Biochemist: What surface does this 72-residue minibinder cover on its target, a UspA domain-containing protein from Actinomycetota?

The target is MTFPTRILYATDGSPSAALARARTVDLVRHTDAEVHVVHVALVSPWTNPTPLSPGQRERLQLEARPVLDAGAGALEAEGVTVTGTYLRTGRATDEILRLRDEIDADLIVIGSRGQNAFVRVLLGNDAEGVVRHAPCAVLVVRNEGETR

The starting binder is MKRPFVLGKEVGAQAQNKEQAKILAKPLSKIFKEETGKKPKVKIVTPEEAEELLRAFLAGEDLDKFGLKIEN

Backbone model:
């Protein structure tokens, strides 16, 4: 029995997500784990009080795709094979947990703060929610400095 | 039910059992030592303690009050 075998790394392009990515590289160097990368384009009643039109949703996803691609590309630049990439929309906690179930990840890796540090509900609650509800191990990486 | 928590200055991990915690702690301890000069600690906690520790960790609070010393 080995652990980890399937790592779900969630990125929002933030400095803490980049540190979390570095920790994912460290873990993969010591295992044969698959790495799956997700970015959640946030949609909630608090940030998007009206339902998105098809055009608005398409535009949101188009703007979010570079974040996903940059995260996956940075892993591959470090020699990590990325098994899958996933662009989702919704609440970060919900979508991360849903994808974890879909791929049966045994480790989730996330940063402690997201792209928008002024909206603490989205950042702190998201990491806490994942740790509280995930049926697998969770690694949370916090930012001690932006240059890391 | 008790869960192991691997804790360092920049990293907190909640594992499902002690074996997973050891696996997470080993490679992270090496990297932490090389990058920070510090070692992560593994503490076995209840779900309630893990929640409190995680909240304090995410807030950047001083973890010494939870009985955890992180060497500088």
């Amino acid at each position: 029995m080995t652990f980890p075998t399937r790592i779900l790394y969630a990125t929002d392009g933030s400095p803490s997500a980049a540190l979390a990515r570095a920790r994912t590289v460290d873990l993969v160097r010591h295992t044969d784990a698959e790495v799956h990368v997700v970015h959640v384009a946030l949609v909630s009643p608090w940030t998007n009080p009206t339902p998105l039109s098809p055009g608005q949703r398409e535009r949101l996803q188009l703007e979010a795709r570079p974040v996903l691609d940059a995260g996956a590309g940075a892993l591959e630049a470090e020699g990590v094979t990325v098994t899958g990439t996933y662009l989702r929309t919704g609440r970060a906690t919900d979508e991360i947990l849903r994808l974890r179930d879909e791929i049966d990840a045994d480790l989730i890796v996330i940063g402690s703060r997201g792209q928008n540090a002024f909206v603490r509900v989205l950042l702190g609650n998201d990491a806490e929610g994942v740790v509280r509800h995930a049926p697998c191990a969770v690694l949370v990486v916090r930012n001690e400095g932006e240059t890391r | 039910m008790k869960r192991p928590f691997v804790l360092g200055k920049e990293v907190g991990a909640q594992a499902q059992n002690k074996e997973q915690a050891k696996i997470l702690a080993k490679p992270l301890s090496k990297i932490f030592k090389e990058e920070t000069g510090k070692k992560p600690k593994v503490k076995i906690v209840t779900p309630e303690e893990a929640e409190e520790l995680l909240r304090a960790f995410l807030a950047g609070e001083d973890l010494d009050k939870f009985g955890l010393k992180i060497e500088n």

Structural biologist: It covers a strand near the target's C-terminus and the flanking helices and loops, using a strand and two helices of its own. All structures and binding outcomes here are computed, and only experiments could confirm them.

Biochemist: How does the binder fare with asparagine in place of Glu10 and glutamate in place of Leu68?

Structural biologist: This mutant is predicted to bind better and becomes the parent for further replacements. Both positions lie in loops. Asn10 keeps the backbone hydrogen bond to target Arg142 and now also rests against it, while position 68 makes no lasting contact. Neither replacement can be credited alone.

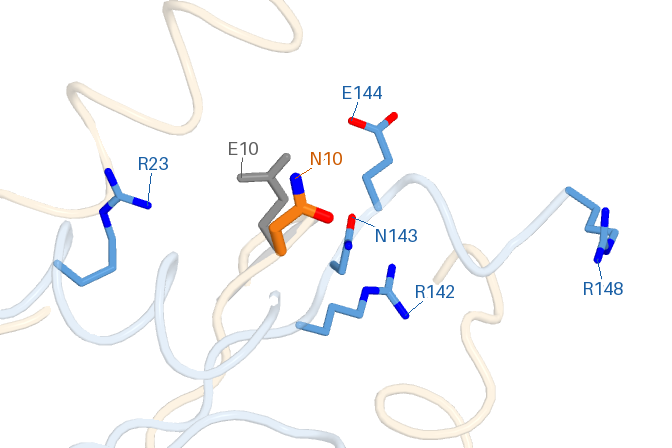
Asparagine (orange) in place of Glu10 (gray), with target Arg23, Arg142 and Glu144 (blue). The close-ups each come from a single predicted structure, whose polar contacts are dashed; the text goes by what most predictions agree on, which may be fewer bonds.

Biochemist: What about phenylalanine in place of Gln20, in the first helix?

Structural biologist: The predicted loss is large. Gln20 lies against target Phe3, and an aromatic ring may not fit there, though the mutant cannot be placed reliably enough to tell.

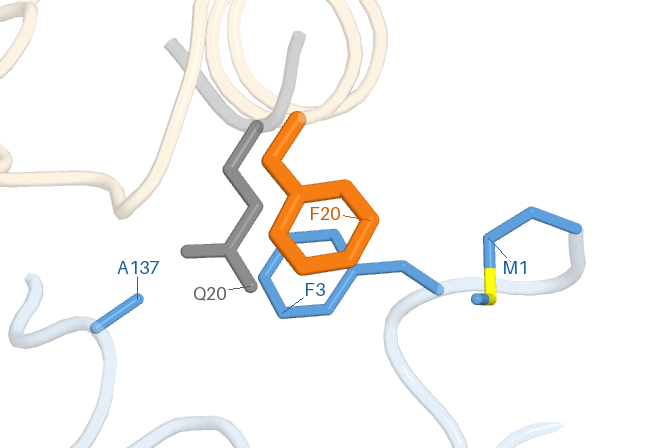
Phenylalanine in place of Gln20, with target Met1, Phe3 and Ala137.

Biochemist: And glutamine in place of Leu24, a turn along?

Structural biologist: That is expected to be a much weaker binder. Leu24 touches target Phe3 and Leu107. The mutant's position is uncertain, but a polar amide probably suits this greasy patch poorly.

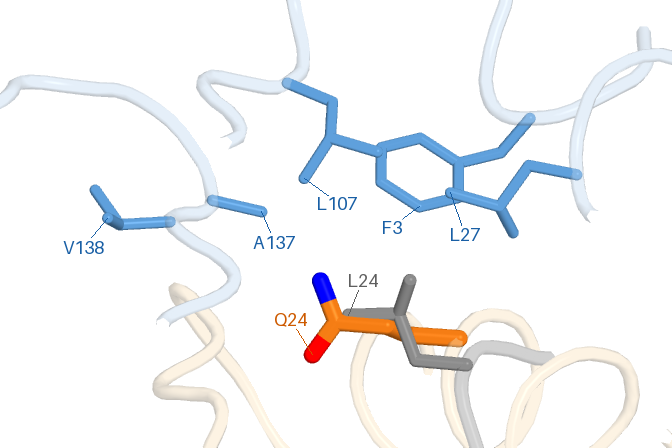
Glutamine in place of Leu24, with target Phe3, Leu27 and Leu107.

Biochemist: Leucine in place of Gln20, with alanine in place of Leu58?

Structural biologist: The pair is predicted to bind far worse. In the parent, Gln20 meets target Phe3, and Leu58, in the second helix, meets target Ser112. Losing either the amide or the leucine's bulk could matter, but no dependable arrangement emerges.

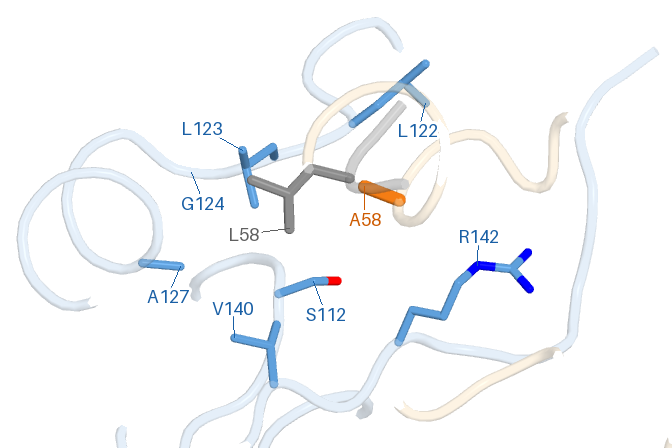
Alanine in place of Leu58, with target Ser112, Ala127 and Val140.

Biochemist: What of phenylalanine in place of Leu28 and valine in place of Ile31?

Structural biologist: Predicted binding is about the same, so the parent stays. In the first helix, Phe28 keeps target Leu139 and reaches target Arg23, while the shorter Val31 loses target Asp26 and only grazes Arg23. The effects may cancel.

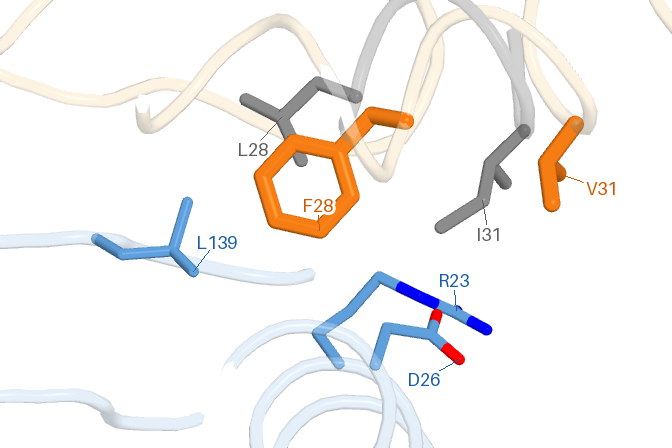
Phenylalanine in place of Leu28 and valine in place of Ile31, with target Arg23, Asp26 and Leu139.

Biochemist: Arginine in place of Lys9, plus lysine in place of Ile23?

Structural biologist: Little change in binding is expected. In its loop, Arg9 preserves the salt bridge to target Glu144. Lys23 still leans on target Phe3, presumably through its hydrocarbon stem.

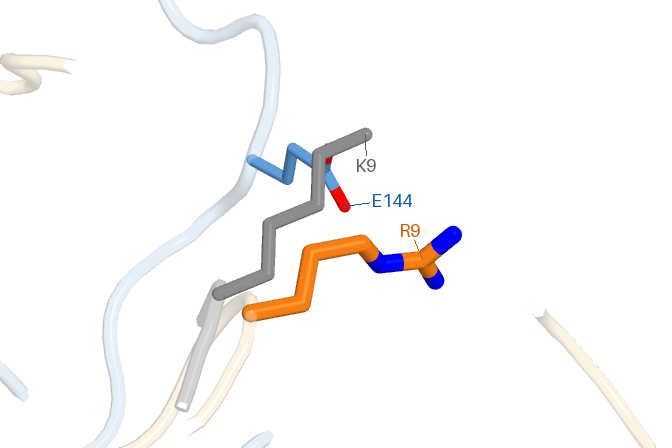
Arginine in place of Lys9, with target Glu144.

Biochemist: How about aspartate in place of Phe57 and alanine in place of Glu61?

Structural biologist: This mutant is predicted to bind worse. Phe57, in the second helix, covers target Val140 and Arg142, and both original residues hydrogen-bond to Arg142 through their backbones. The mutant trades these contacts for a salt bridge from Asp57 to that arginine, apparently too little compensation.

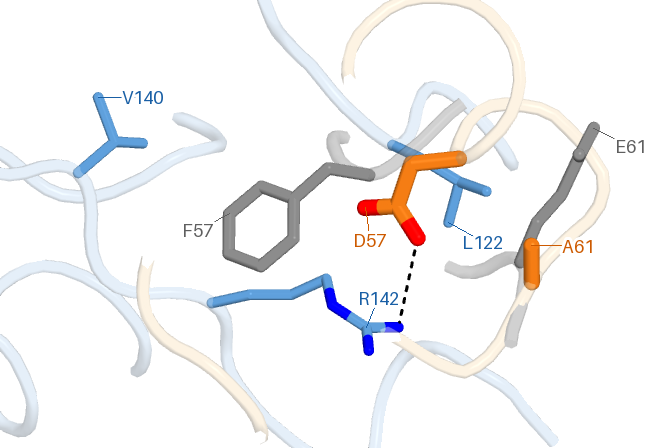
Aspartate in place of Phe57 and alanine in place of Glu61, with target Val140 and Arg142.

Biochemist: And valine in place of Gly8, with alanine in place of Leu53?

Structural biologist: There is a large predicted gain, and this becomes the parent. Neither position holds a steady target contact before or after, so contacts don't explain it. Valine may stabilize the binder's first strand, and alanine may suit its second helix.

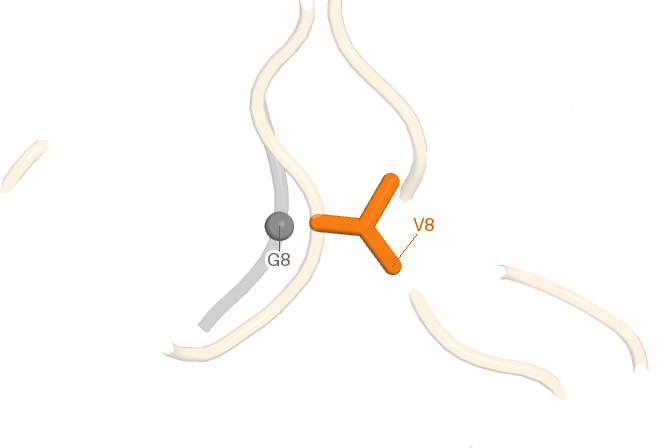
Valine in place of Gly8, with no target residue near enough to draw.

Biochemist: What does leucine in place of the binder's Pro27 do?

Structural biologist: It is expected to give a stronger binder, and is carried forward. Proline only brushes the target's Leu27, whereas leucine settles against both that residue and target Thr31. Nearby, binder Lys30 and Glu34 pick up target His30. Fuller nonpolar packing and a more regular first helix may both contribute.

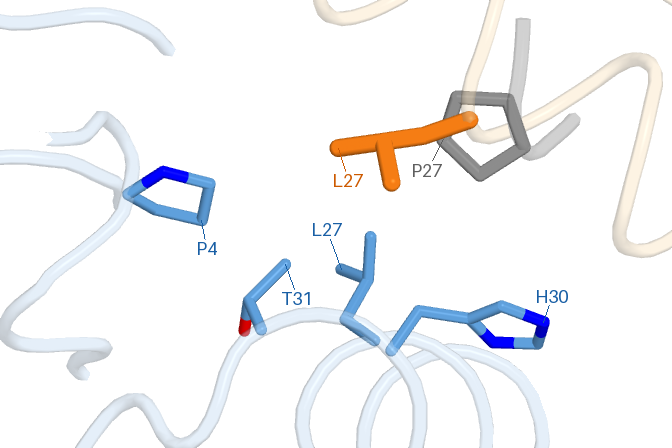
Leucine in place of Pro27, with target Leu27, His30 and Thr31.

Biochemist: Methionine in place of Phe57, together with lysine in place of Leu58?

Structural biologist: That brings a large predicted loss. The parent's pair lies across target Val140, Arg142, Ser112 and Glu128. With no trustworthy model of the mutant complex, I can only infer that flexible or charged side chains fill this area poorly.

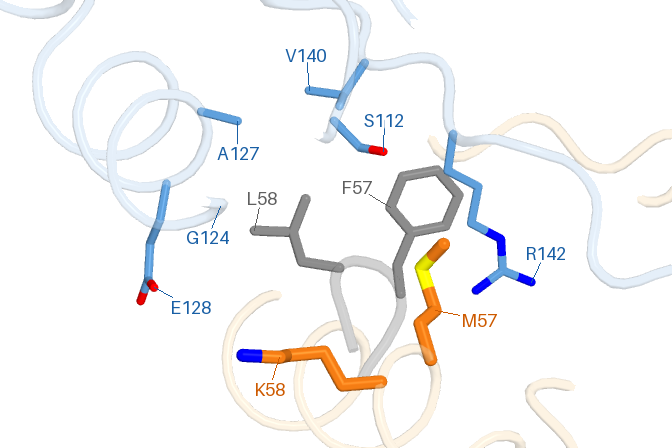
Methionine in place of Phe57 and lysine in place of Leu58, overlaid on the parent's pose, with target Ser112, Glu128, Val140 and Arg142.

Biochemist: What about tryptophan in place of Asn10 and phenylalanine in place of Ala13?

Structural biologist: The mutant is predicted to bind far worse. Trp10 keeps backbone pairing with target Arg142 but loses asparagine's additional hydrogen bond. Phe13, in the second strand, still touches target Leu139. Bulk at either site may strain the fit.

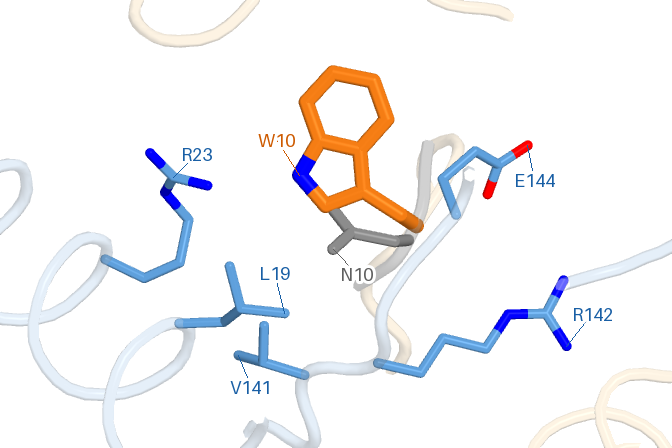
Tryptophan in place of Asn10, with target Arg23, Arg142 and Glu144.

Biochemist: Methionine in place of Ile23, with tyrosine in place of Lys30?

Structural biologist: Expected binding holds level. Met23 keeps the contact with target Phe3, as lysine does, suggesting a tolerant position. Tyr30 only skims target His30, which Lys30 lies against.

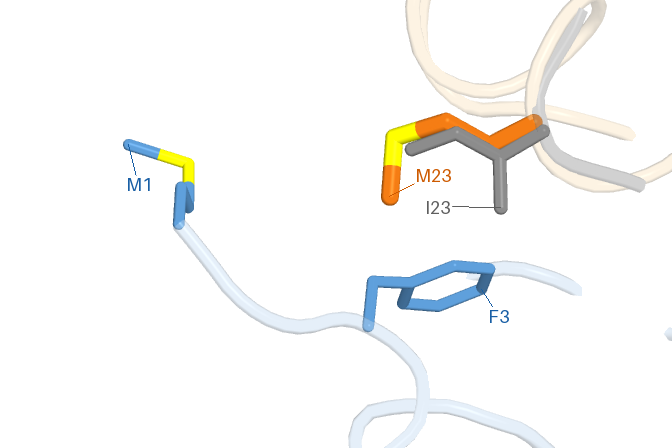
Methionine in place of Ile23, with target Met1 and Phe3.

Biochemist: And aspartate in place of Asn10?

Structural biologist: Neither gain nor loss is predicted. Aspartate keeps backbone pairing with target Arg142 and exchanges the additional hydrogen bond for a salt bridge to target Arg23, perhaps an even trade.

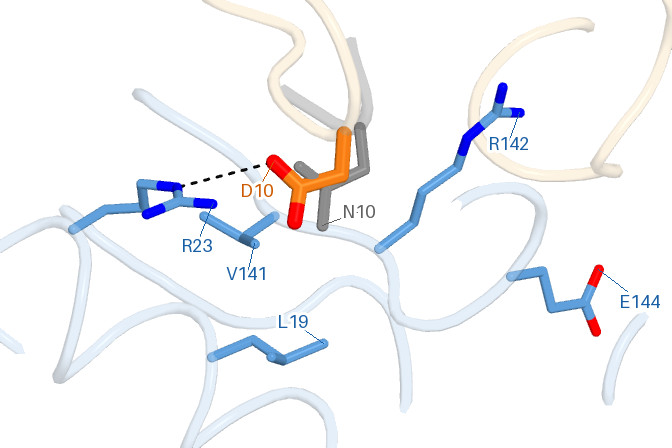
Aspartate in place of Asn10, with target Arg23, Arg142 and Glu144.

Biochemist: What about tyrosine in place of Lys30 alone?

Structural biologist: It is predicted to bind much like the parent. Contact with target His30 thins, and binder Glu34 loses its hydrogen bond there, so those interactions seem dispensable.

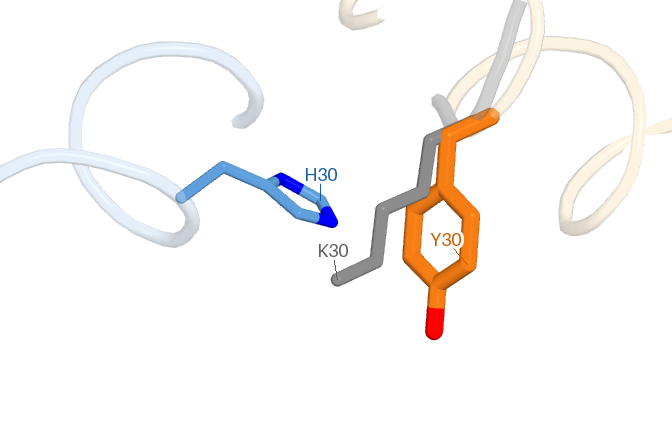
Tyrosine in place of Lys30, with target His30.

Biochemist: Tyrosine in place of Gln20, plus arginine in place of Ile31?

Structural biologist: A much weaker binder is expected. Tyr20 extends beyond target Phe3 to Met1 and Thr2, while Arg31 forms a salt bridge with target Asp26 but leaves target Leu27. The binder sits differently, so these new contacts may come at the expense of the overall fit.

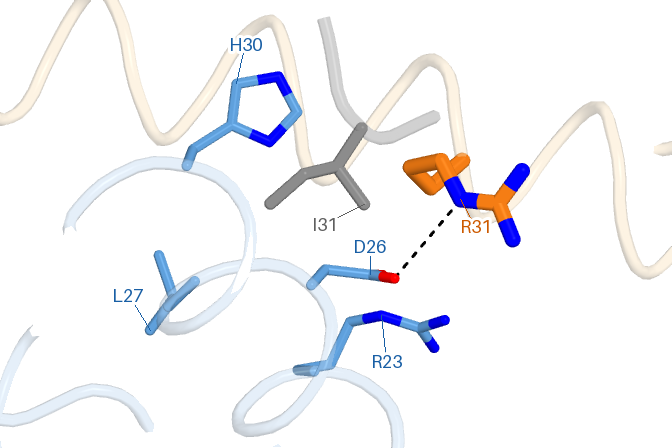
Arginine in place of Ile31, with target Arg23, Asp26 and Leu27.

Biochemist: And lysine in place of Glu35, in the first helix?

Structural biologist: It is predicted to bind far worse. Glu35 forms a salt bridge with target Arg23, whereas lysine puts a like charge beside it. Although Lys35 pairs with target Asp26, the binder shifts and its Asn10 loses its hydrogen bonds to target Arg142, plausibly a consequence of that repulsion.

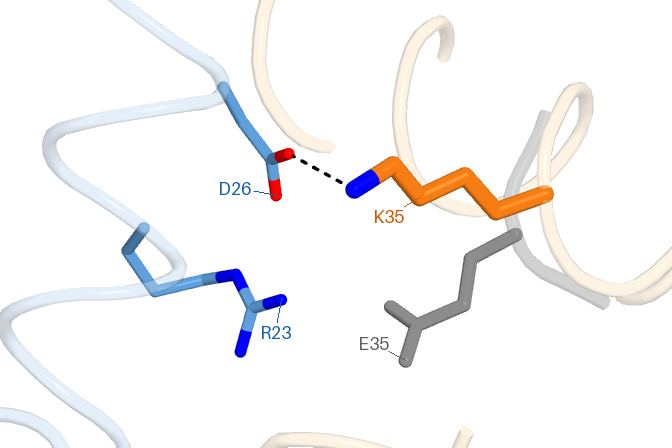
Lysine in place of Glu35, with target Arg23 and Asp26.

Biochemist: Which design comes out best overall?

Structural biologist: The parent carrying Val8, Asn10, Leu27, Ala53 and Glu68. It is predicted to bind far better than the start, with a confidently modelled interface.

Its sequence is MKRPFVLVKNVGAQAQNKEQAKILAKLLSKIFKEETGKKPKVKIVTPEEAEEALRAFLAGEDLDKFGEKIEN

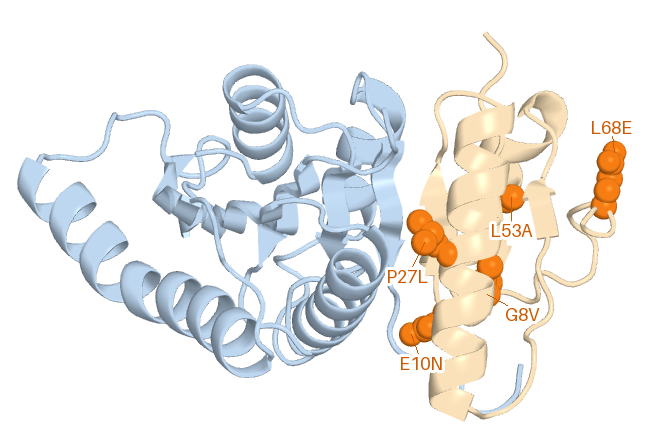
The final complex, with the target pale blue, the binder pale orange and side chains that differ from the start as orange spheres.

Biochemist: So what does this target want from a binder?

Structural biologist: The predictions favor backbone pairing from binder positions 10, 12 and 14 to target Arg142, Val140 and Val138, with asparagine or aspartate at 10. Around that, they favor nonpolar packing: Leu24 on target Phe3, leucine at 27 on target Leu27 and Thr31, and probably Phe57 and Leu58 over target Val140 and Ser112. They also favor glutamate at 35 facing target Arg23, glutamine at 20 and, away from the interface, Val8 together with Ala53.

Binder positions 23 and 30 appear tolerant. The predictions disfavor a polar amide at 24, an aromatic ring at 20 and a positive charge at 35. Judging only from paired replacements, they also argue against large rings at 10 and 13, and against giving up the hydrophobic bulk at 57 and 58, even for a new salt bridge.